The site on this type III secretion system (T3SS) chaperone-like protein posed a problem of mixed chemistry. Its strands offered hydrophobic and aromatic side chains, while the surrounding loops carried both prolines and clusters of acids. A binder had to cover the nonpolar surface while accommodating the charges beside it.

Target sequence: MERFIQSVYDHFELLPDEDNVFNVDEDTFIYLGEQSDVITLLCPCFPVPHEQHSLMALLALNCQGDTIYGAEEGIVVARRVVDTEASAVDMAQHFNAFIGDIFSAKKFFVPG

Starting design, an 80-residue minibinder: MSLREVLREAFEEFVSDLDAEERKGLRWLKKHYEIEKIISFAERLAERLSSDEEERIRLGVRILRHVLRPSIRYAIRALQ

A model of the two together, with the target as the first chain:
Amino acid sequence: MERFIQSVYDHFELLPDEDNVFNVDEDTFIYLGEQSDVITLLCPCFPVPHEQHSLMALLALNCQGDTIYGAEEGIVVARRVVDTEASAVDMAQHFNAFIGDIFSAKKFFVPG
Amino acid sequence: MSLREVLREAFEEFVSDLDAEERKGLRWLKKHYEIEKIISFAERLAERLSSDEEERIRLGVRILRHVLRPSIRYAIRALQ
Repeated sequence: MERFIQSVYDHFELLPDEDNVFNVDEDTFIYLGEQSDVITLLCPCFPVPHEQHSLMALLALNCQGDTIYGAEEGIVVARRVVDTEASAVDMAQHFNAFIGDIFSAKKFFVPG
Repeated sequence: MSLREVLREAFEEFVSDLDAEERKGLRWLKKHYEIEKIISFAERLAERLSSDEEERIRLGVRILRHVLRPSIRYAIRALQ
């Protein structure tokens, strides 16, 4: 966990708060979990869309990379797993890619 | 007081601070989604992130507010 937090700070000058939450912007918060040998990045994104084509697009995103989109209690939640033994550069890249994936998803699935 | 009860109070407090446009968004959310599930989500996530009761309460209230705000913005955009 400490190496991950240090890597994100060294690359992006962003620190988590006292609850281990990264405040990326006013609508985007990344929660950190650590279990066994992995760090889990978790971000609630938006409510589950009702349109079937949107649901199919979300499923397709799960096949494209390391960010996985699930539904919990009607909320789309993005997840990414980062190996605690990854290099600092790889940790920063995972964090950056996670944010990029989330912004791309919001752009496609939020009307307007 | 239980975590669920604290979260319900936090929800009511959040609603009391909404402006007119945000209240329209909330009405849309209530029509299309189950608000109790958003409360349940915050409770379950806080329980996964911490074993300490005081930390769970703090995290749960925070998660609830953080999920509600983007959800209302999503709803406002959907009304447009």

The binder met the site mainly through its third and fourth helices, with further contacts from the end of helix 2 and the following loop. Nothing was measured in a laboratory: the structures were computed, and each effect was judged from the predicted interface. Every edit was made in the binder, and each variant was built on and compared with the template, meaning the best design up to that point.

## Variant 1: positions 55 and 62

Once p.Glu55Gln/p.Arg62Met was made, the binder was predicted to grip the target more tightly than the starting design did. On helix 4, Glu55 had held a negative charge near target Asp19, and neutral Gln replaced that repulsion with a hydrogen bond. Met62 kept the contact with target Val21 but gave up Arg's salt bridges to Asp17 and Asp19 and its hydrogen bond to Asn23. Binder Arg58 also gained a salt bridge to target Glu18. Charge relief was a plausible cause, though neither edit was tested alone. Both entered the template.

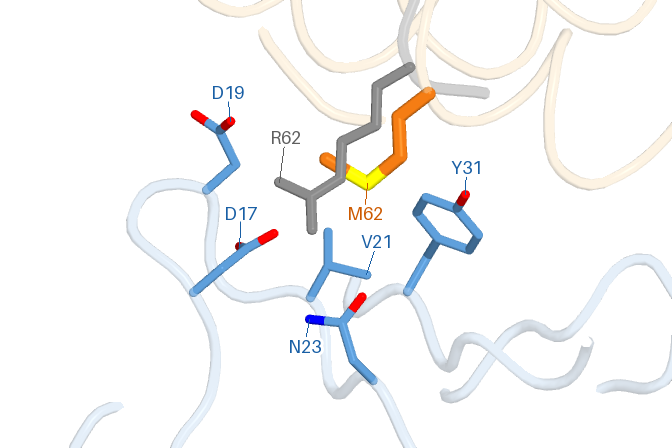
The p.Arg62Met edit near target Asp17, Asp19, Val21, Asn23 and Tyr31, with the old side chain gray, the new one orange and target residues blue. Only one of the repeated predictions is pictured each time, with dashes for its possible hydrogen bonds; the description keeps to bonds found in a majority of the models.

## Variant 2: positions 58 and 78

Benchmarked against the template, p.Arg58Asp/p.Ala78Leu ranked far lower for predicted binding. Arg58 had paired with target Glu18 and Asp19, so Asp put a third acid where their counter-charge had been. At the end of helix 4, Ala78 had only grazed target Pro111, and Leu found no stable contact. The charge reversal seemed the likelier cause, and the pair was dropped.

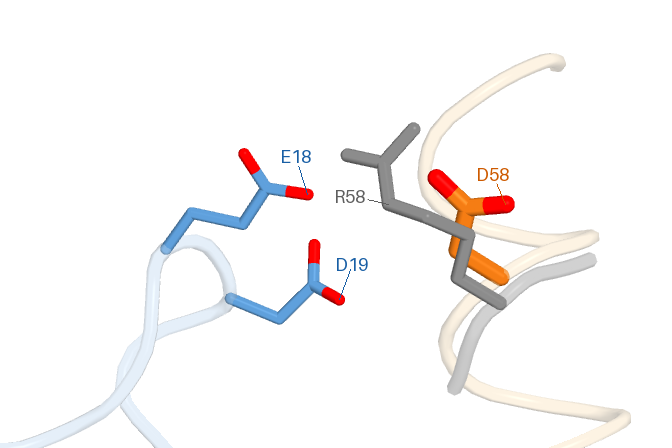
The p.Arg58Asp edit beside target Glu18 and Asp19.

## Variant 3: positions 62 and 66

The likely effect of p.Met62Arg/p.His66Gln was that binding became neither stronger nor weaker. Arg62 regained its links to target Asp17 and Asn23 and lay against Val21, Phe29 and Tyr31. Gln66 kept His's contact with target Phe29 and hydrogen bond to Tyr31, adding bonds to the backbone of Phe29 and Pro44. The extra polar contacts brought no net gain, perhaps because burying polar groups costs them their bonds to water. The template stood.

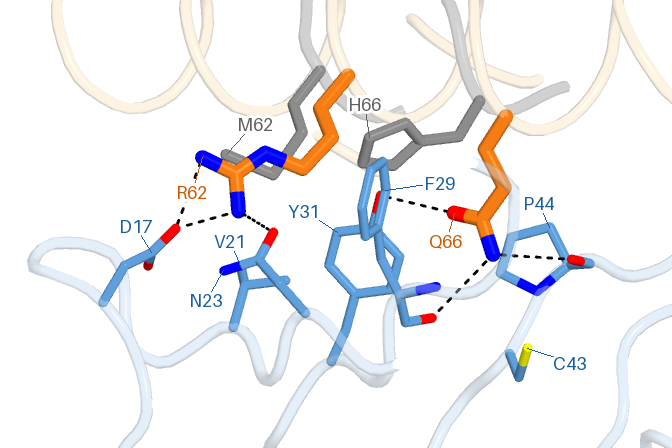
The p.Met62Arg/p.His66Gln edits among target Asp17, Val21, Asn23, Phe29, Tyr31 and Pro44.

## Variant 4: positions 63 and 73

The predicted effect of p.Ile63Val/p.Arg73Ile on binding was strongly negative. On helix 4, Ile63 had rested on target Tyr31, and Arg73 had formed a salt bridge with target Asp27. The edited binder adopted a different pose, with Val63 just brushing target Ile68 and Ile73 against target Ala71. Trimming a hydrophobic contact while removing a charge pair may have unseated it, but the shares could not be separated. Neither edit was kept.

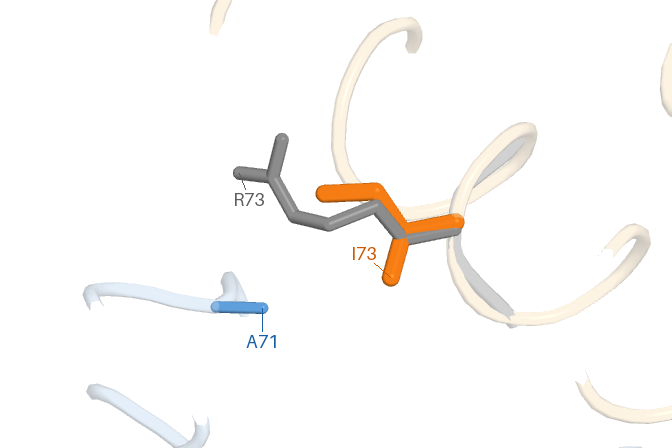
The p.Arg73Ile edit near target Ala71, with the old binder laid onto the new pose.

## Variant 5: position 66

Evaluation of p.His66Asn gave a binder predicted to bind far more strongly than the template. Like His, Asn lay against target Phe29 and hydrogen-bonded to Tyr31, so the contacts did not explain the gain. A compact amide may simply have fitted these strand residues better than the ring. This edit was tested alone, and it joined the template.

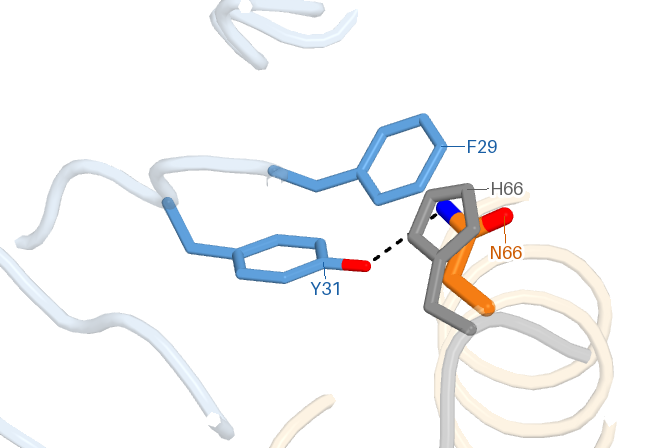
The p.His66Asn edit against target Phe29 and Tyr31.

## Variant 6: positions 41 and 77

In terms of binding the target, p.Phe41Trp/p.Arg77Lys presumably made the binder far inferior to the template. On helix 3, Phe41 had nestled among target Pro44, Glu72, Glu73 and Val77. Trp kept these, reached Ile75 and hydrogen-bonded to Glu72. On helix 4, however, Lys77 only skimmed target Pro111, where Arg had rested, and binder Tyr74 lost target Phe46 and Pro111. The bulkier ring or the shorter basic side chain may have loosened that end of the interface. Both were discarded.

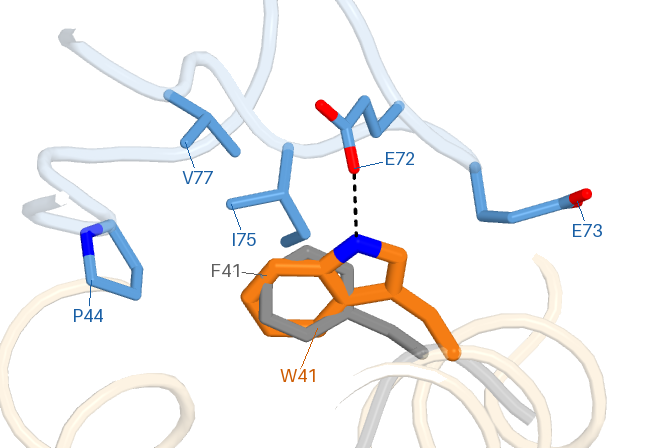
The p.Phe41Trp edit among target Pro44, Glu72, Glu73, Ile75 and Val77.

## Variant 7: position 59

With p.Leu59Asn in place, the binder was expected to grip the target far more loosely than the template did. Asn still touched target Asp19, as Leu had, while binder Arg58 lost its packing against Asp19 and binder Tyr74 lost target Phe46. Other contacts were gained, so these shifts explained little. The position, near target Val21 and Tyr31, probably needed a nonpolar side chain, and Leu stayed.

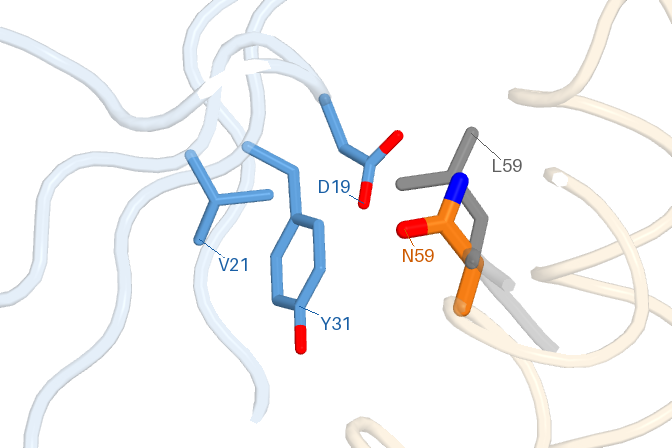
The p.Leu59Asn edit near target Asp19, Val21 and Tyr31.

## Variant 8: positions 37 and 55

Set against the template, p.Lys37Arg/p.Gln55Leu ranked lower for computed binding. On helix 3, Arg37 added a salt bridge to Lys's contact with target Glu73. Leu55 touched target Asp19 but could not hydrogen-bond as Gln had, and binder Arg58 lost its bridge to target Glu18. The losses at this acidic loop may have outweighed the new charge pair. The template was unchanged.

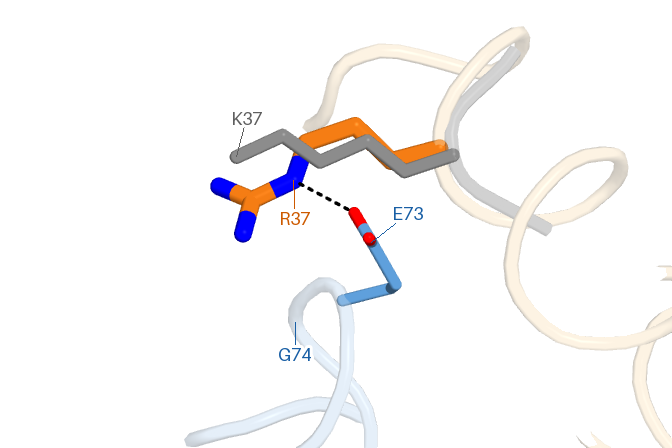
The p.Lys37Arg edit beside target Glu73 and Gly74.

## Variant 9: positions 62 and 73

The likely result of p.Met62His/p.Arg73Asn was binding of about the same strength. His62 moved from target Val21 to Phe29 and Tyr31, forming a hydrogen bond to Tyr31 as binder Asn66 lost its own. Asn73 gave up Arg's salt bridges to target Glu26 and Asp27. Either those bridges were worth little or His62 compensated for them. Neither edit was carried forward.

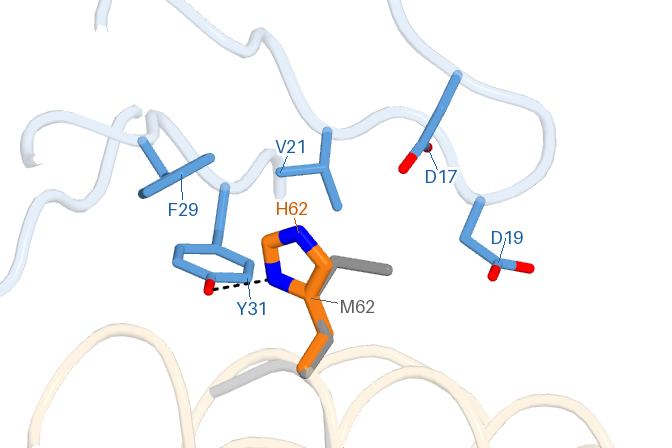
The p.Met62His edit near target Val21, Phe29 and Tyr31.

## Variant 10: positions 44 and 55

The modelled effect of p.Arg44Asn/p.Gln55Tyr on binding was negative. On helix 3, short, neutral Asn44 hardly reached target Glu73, which Arg had held in a salt bridge. Tyr55 lay against target Asp19 and bonded to its backbone, while binder Leu59 lost contact with that residue. Either the missing charge pair or the bulky ring could have been responsible, and both edits were set aside.

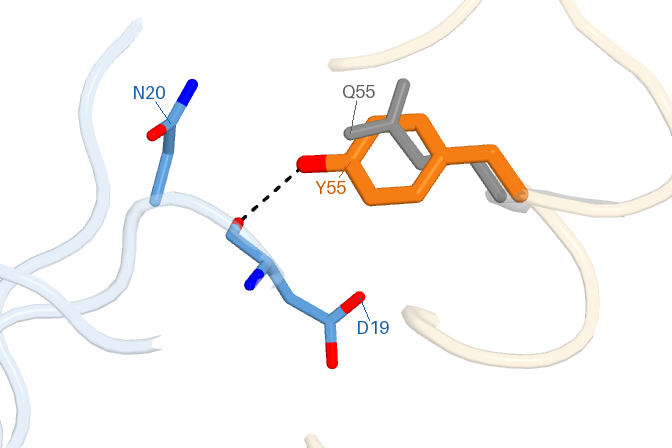
The p.Gln55Tyr edit beside target Asp19 and Asn20.

## Variant 11: positions 40 and 78

When p.Ser40Thr/p.Ala78Met was evaluated, the binder was predicted to bind more strongly than the template. Both edits turned a glancing contact into a firm one: Thr40 on helix 3 settled against target Glu73, and Met78 against target Pro111. Thr's extra methyl and Met's long, flexible chain plausibly filled small gaps, although binder Tyr74 lost target Phe46. The pair entered the template, with the credit undivided.

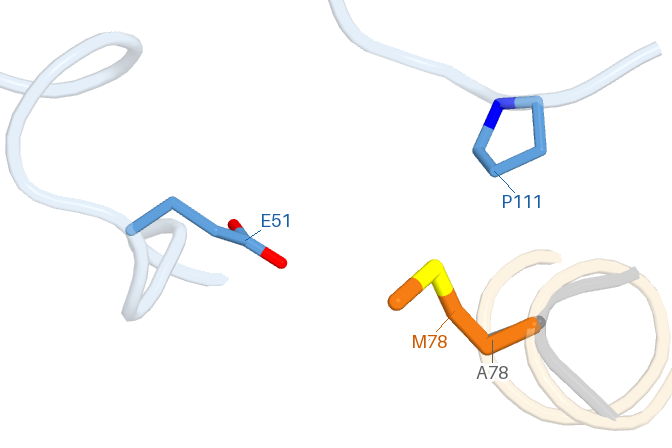
The p.Ala78Met edit near target Glu51 and Pro111.

## Variant 12: positions 48 and 62

As a partner for the target, p.Arg48Glu/p.Met62Arg was presumably on par with the template. On helix 3, the charge reversal exchanged a salt bridge with target Glu72 for one with target Arg79. Arg62 again engaged target Asp17, Asp19 and Asn23, but binder Gln55 lost its bond to Asp19 and binder Arg58 its bridge to Glu18. The binder's side chains may have been competing for the same acidic loop. The template was retained.

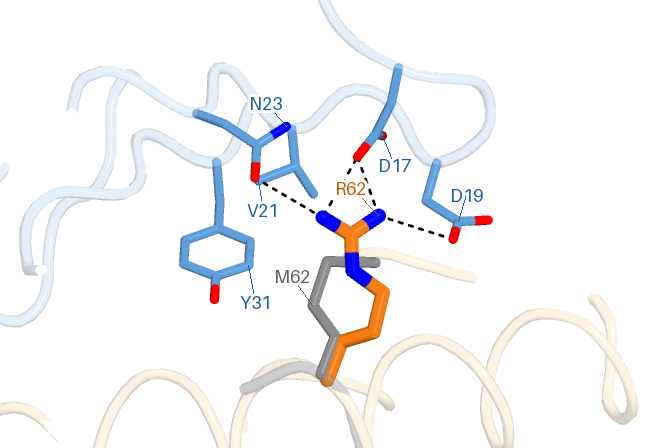
The p.Met62Arg edit near target Asp17, Asp19, Val21 and Asn23.

## Variant 13: positions 33 and 74

After p.Tyr33Phe/p.Tyr74Met, the binder was predicted to hold the target more loosely than the template did. In the loop before helix 3, Phe33 lacked the hydroxyl to bond to the backbone of target Val48, and of Tyr's partners Pro47, Val48 and His50 it kept only Pro47. Met74 still touched target Pro47, Val110 and Pro111, but binder Arg73 and Arg77 each lost a packing contact. Aromatic rings stack well on proline, so either edit could have contributed. Both tyrosines stayed.

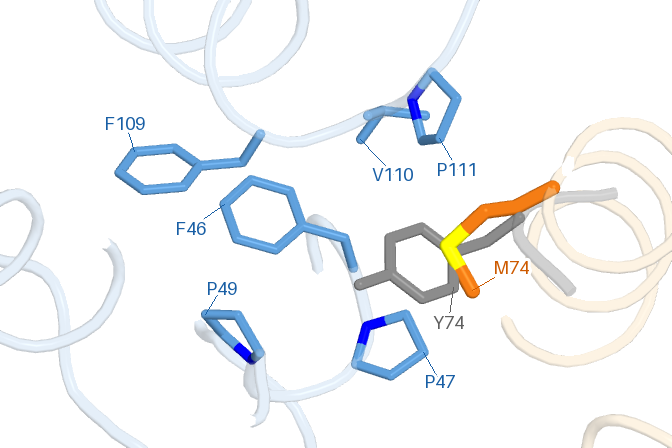
The p.Tyr74Met edit near target Phe46, Pro47, Val110 and Pro111.

## Variant 14: positions 48 and 70

Compared with the template, p.Arg48Glu/p.Pro70Ile ranked higher for predicted binding. Glu48 again traded target Glu72 for Arg79. On helix 4, Ile70 kept Pro's contact with target Asp27 and added Phe29, while binder Arg69 reached Phe29 and the backbone of target Glu26. Replacing proline also restored a backbone NH to the helix. Variant 12 hinted that Ile70 mattered more, but Arg62 confounded that comparison. Both edits joined the template.

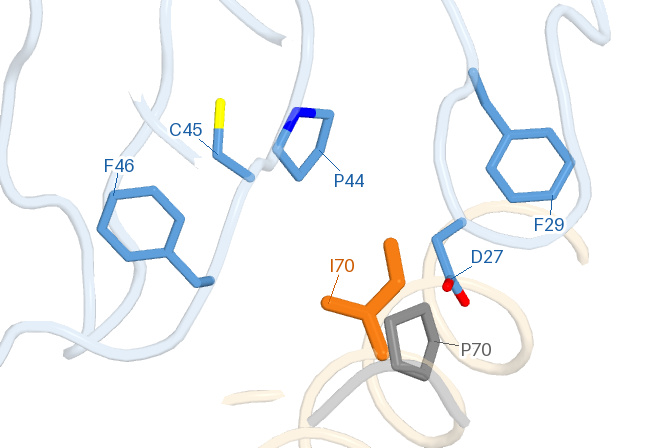
The p.Pro70Ile edit near target Asp27, Phe29, Pro44 and Phe46.

## Variant 15: positions 55 and 74

The likely effect of p.Gln55Arg/p.Tyr74Ile was that binding got weaker. Arg55 formed a salt bridge and a backbone hydrogen bond with target Asp19, though binder Arg58 lost target Glu18. Ile74 kept target Phe46 and Val110 but lost Pro47 and Pro111, both of which Tyr had covered. Together with variant 13, this suggested a preference for a broad ring at position 74, although neither variant isolated it. The edits were not adopted.

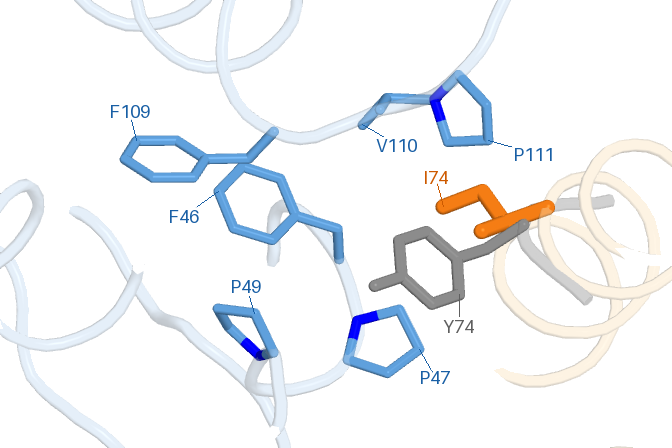
The p.Tyr74Ile edit near target Phe46, Pro47, Val110 and Pro111.

## Variant 16: positions 70 and 78

The computed effect of p.Ile70Met/p.Met78Tyr on binding was neutral. Met70 left target Asp27 and Phe29 for Cys45 and Phe46, while Tyr78 took over Met's contact with target Pro111. One largely nonpolar contact apparently substituted for another, and the template stayed as it was.

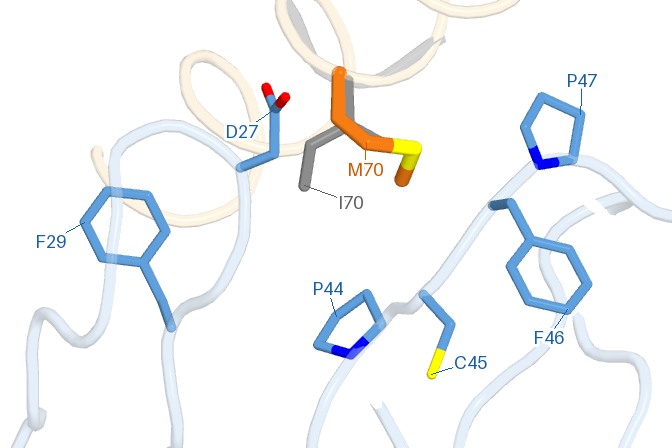
The p.Ile70Met edit near target Asp27, Phe29, Cys45 and Phe46.

## Variant 17: positions 41 and 62

On evaluation, p.Phe41Leu/p.Met62Arg was predicted to bind about as strongly as the template. Leu41 kept target Glu72, Glu73 and Ile75 but lost Pro44 and Val77, and binder Ile38 moved against Ile75, perhaps compensating. Arg62 recovered target Asp17 and Asn23, while binder Gln55 and Arg58 again lost their respective links to Asp19 and Glu18. Neither edit was retained.

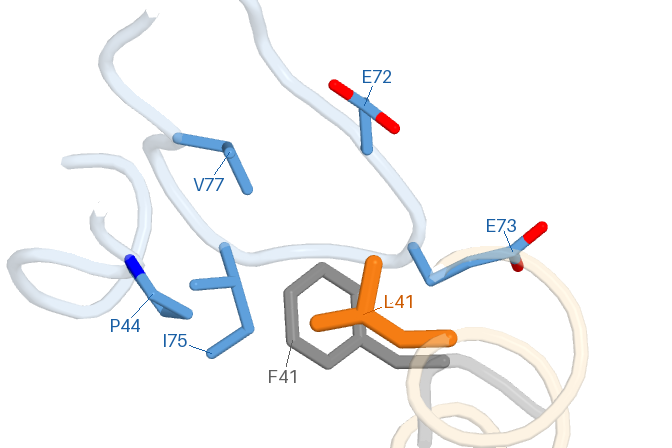
The p.Phe41Leu edit among target Pro44, Glu72, Glu73, Ile75 and Val77.

## The resulting design

The best design was variant 14, which carried p.Ser40Thr/p.Arg48Glu/p.Glu55Gln/p.Arg62Met/p.His66Asn/p.Pro70Ile/p.Ala78Met. Its interface was modelled with confidence, and its predicted binding was far better than that of the starting design.

Final sequence: MSLREVLREAFEEFVSDLDAEERKGLRWLKKHYEIEKIITFAERLAEELSSDEEQRIRLGVMILRNVLRISIRYAIRMLQ

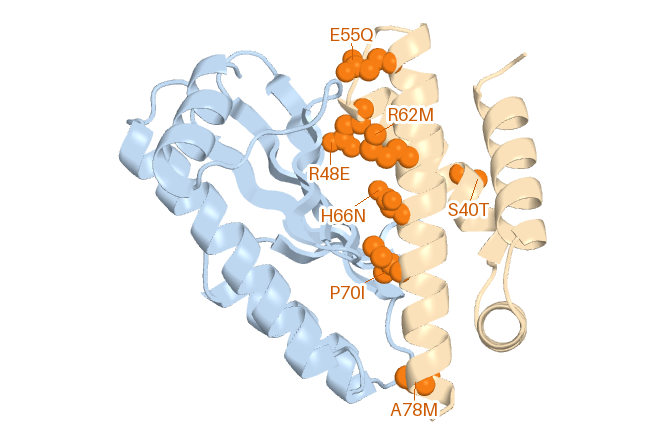
The whole final complex, with the target pale blue, the binder pale orange and side chains that differ from the start shown as orange spheres.

## What the target asked of a binder

Over the target's strands, the predictions favored a nonpolar center with one compact polar group. Single edits gave the clearest evidence: Asn rather than His at binder position 66, facing target Phe29 and Tyr31, and Leu rather than Asn at 59. The remaining preferences rested on paired edits. They favored keeping Ile63 on target Tyr31, a hydrophobic Ile or Met at 70, and Phe or Leu at 41, where Trp was suspect. Position 62 appeared to accept Met, Arg or His.

At the target's prolines, the predictions favored binder Tyr33, whose hydroxyl could reach the Val48 backbone, Tyr74 spanning Pro47 and Pro111, and Arg77 with Met or Tyr at 78 against Pro111.

At the charged rim, they favored binder Arg58 and neutral Gln55 facing target Glu18 and Asp19, with Thr40 and Arg44 beside target Glu73. Binder Glu48 suited target Arg79, while binder Arg73 paired with target Glu26 and Asp27 but was not always needed. The changes to avoid were acids facing the Glu18 and Asp19 loop, a polar residue at 59, and loss of the two tyrosines. Extra salt bridges and hydrogen bonds did not reliably improve predicted binding, particularly when neighboring contacts were lost in exchange.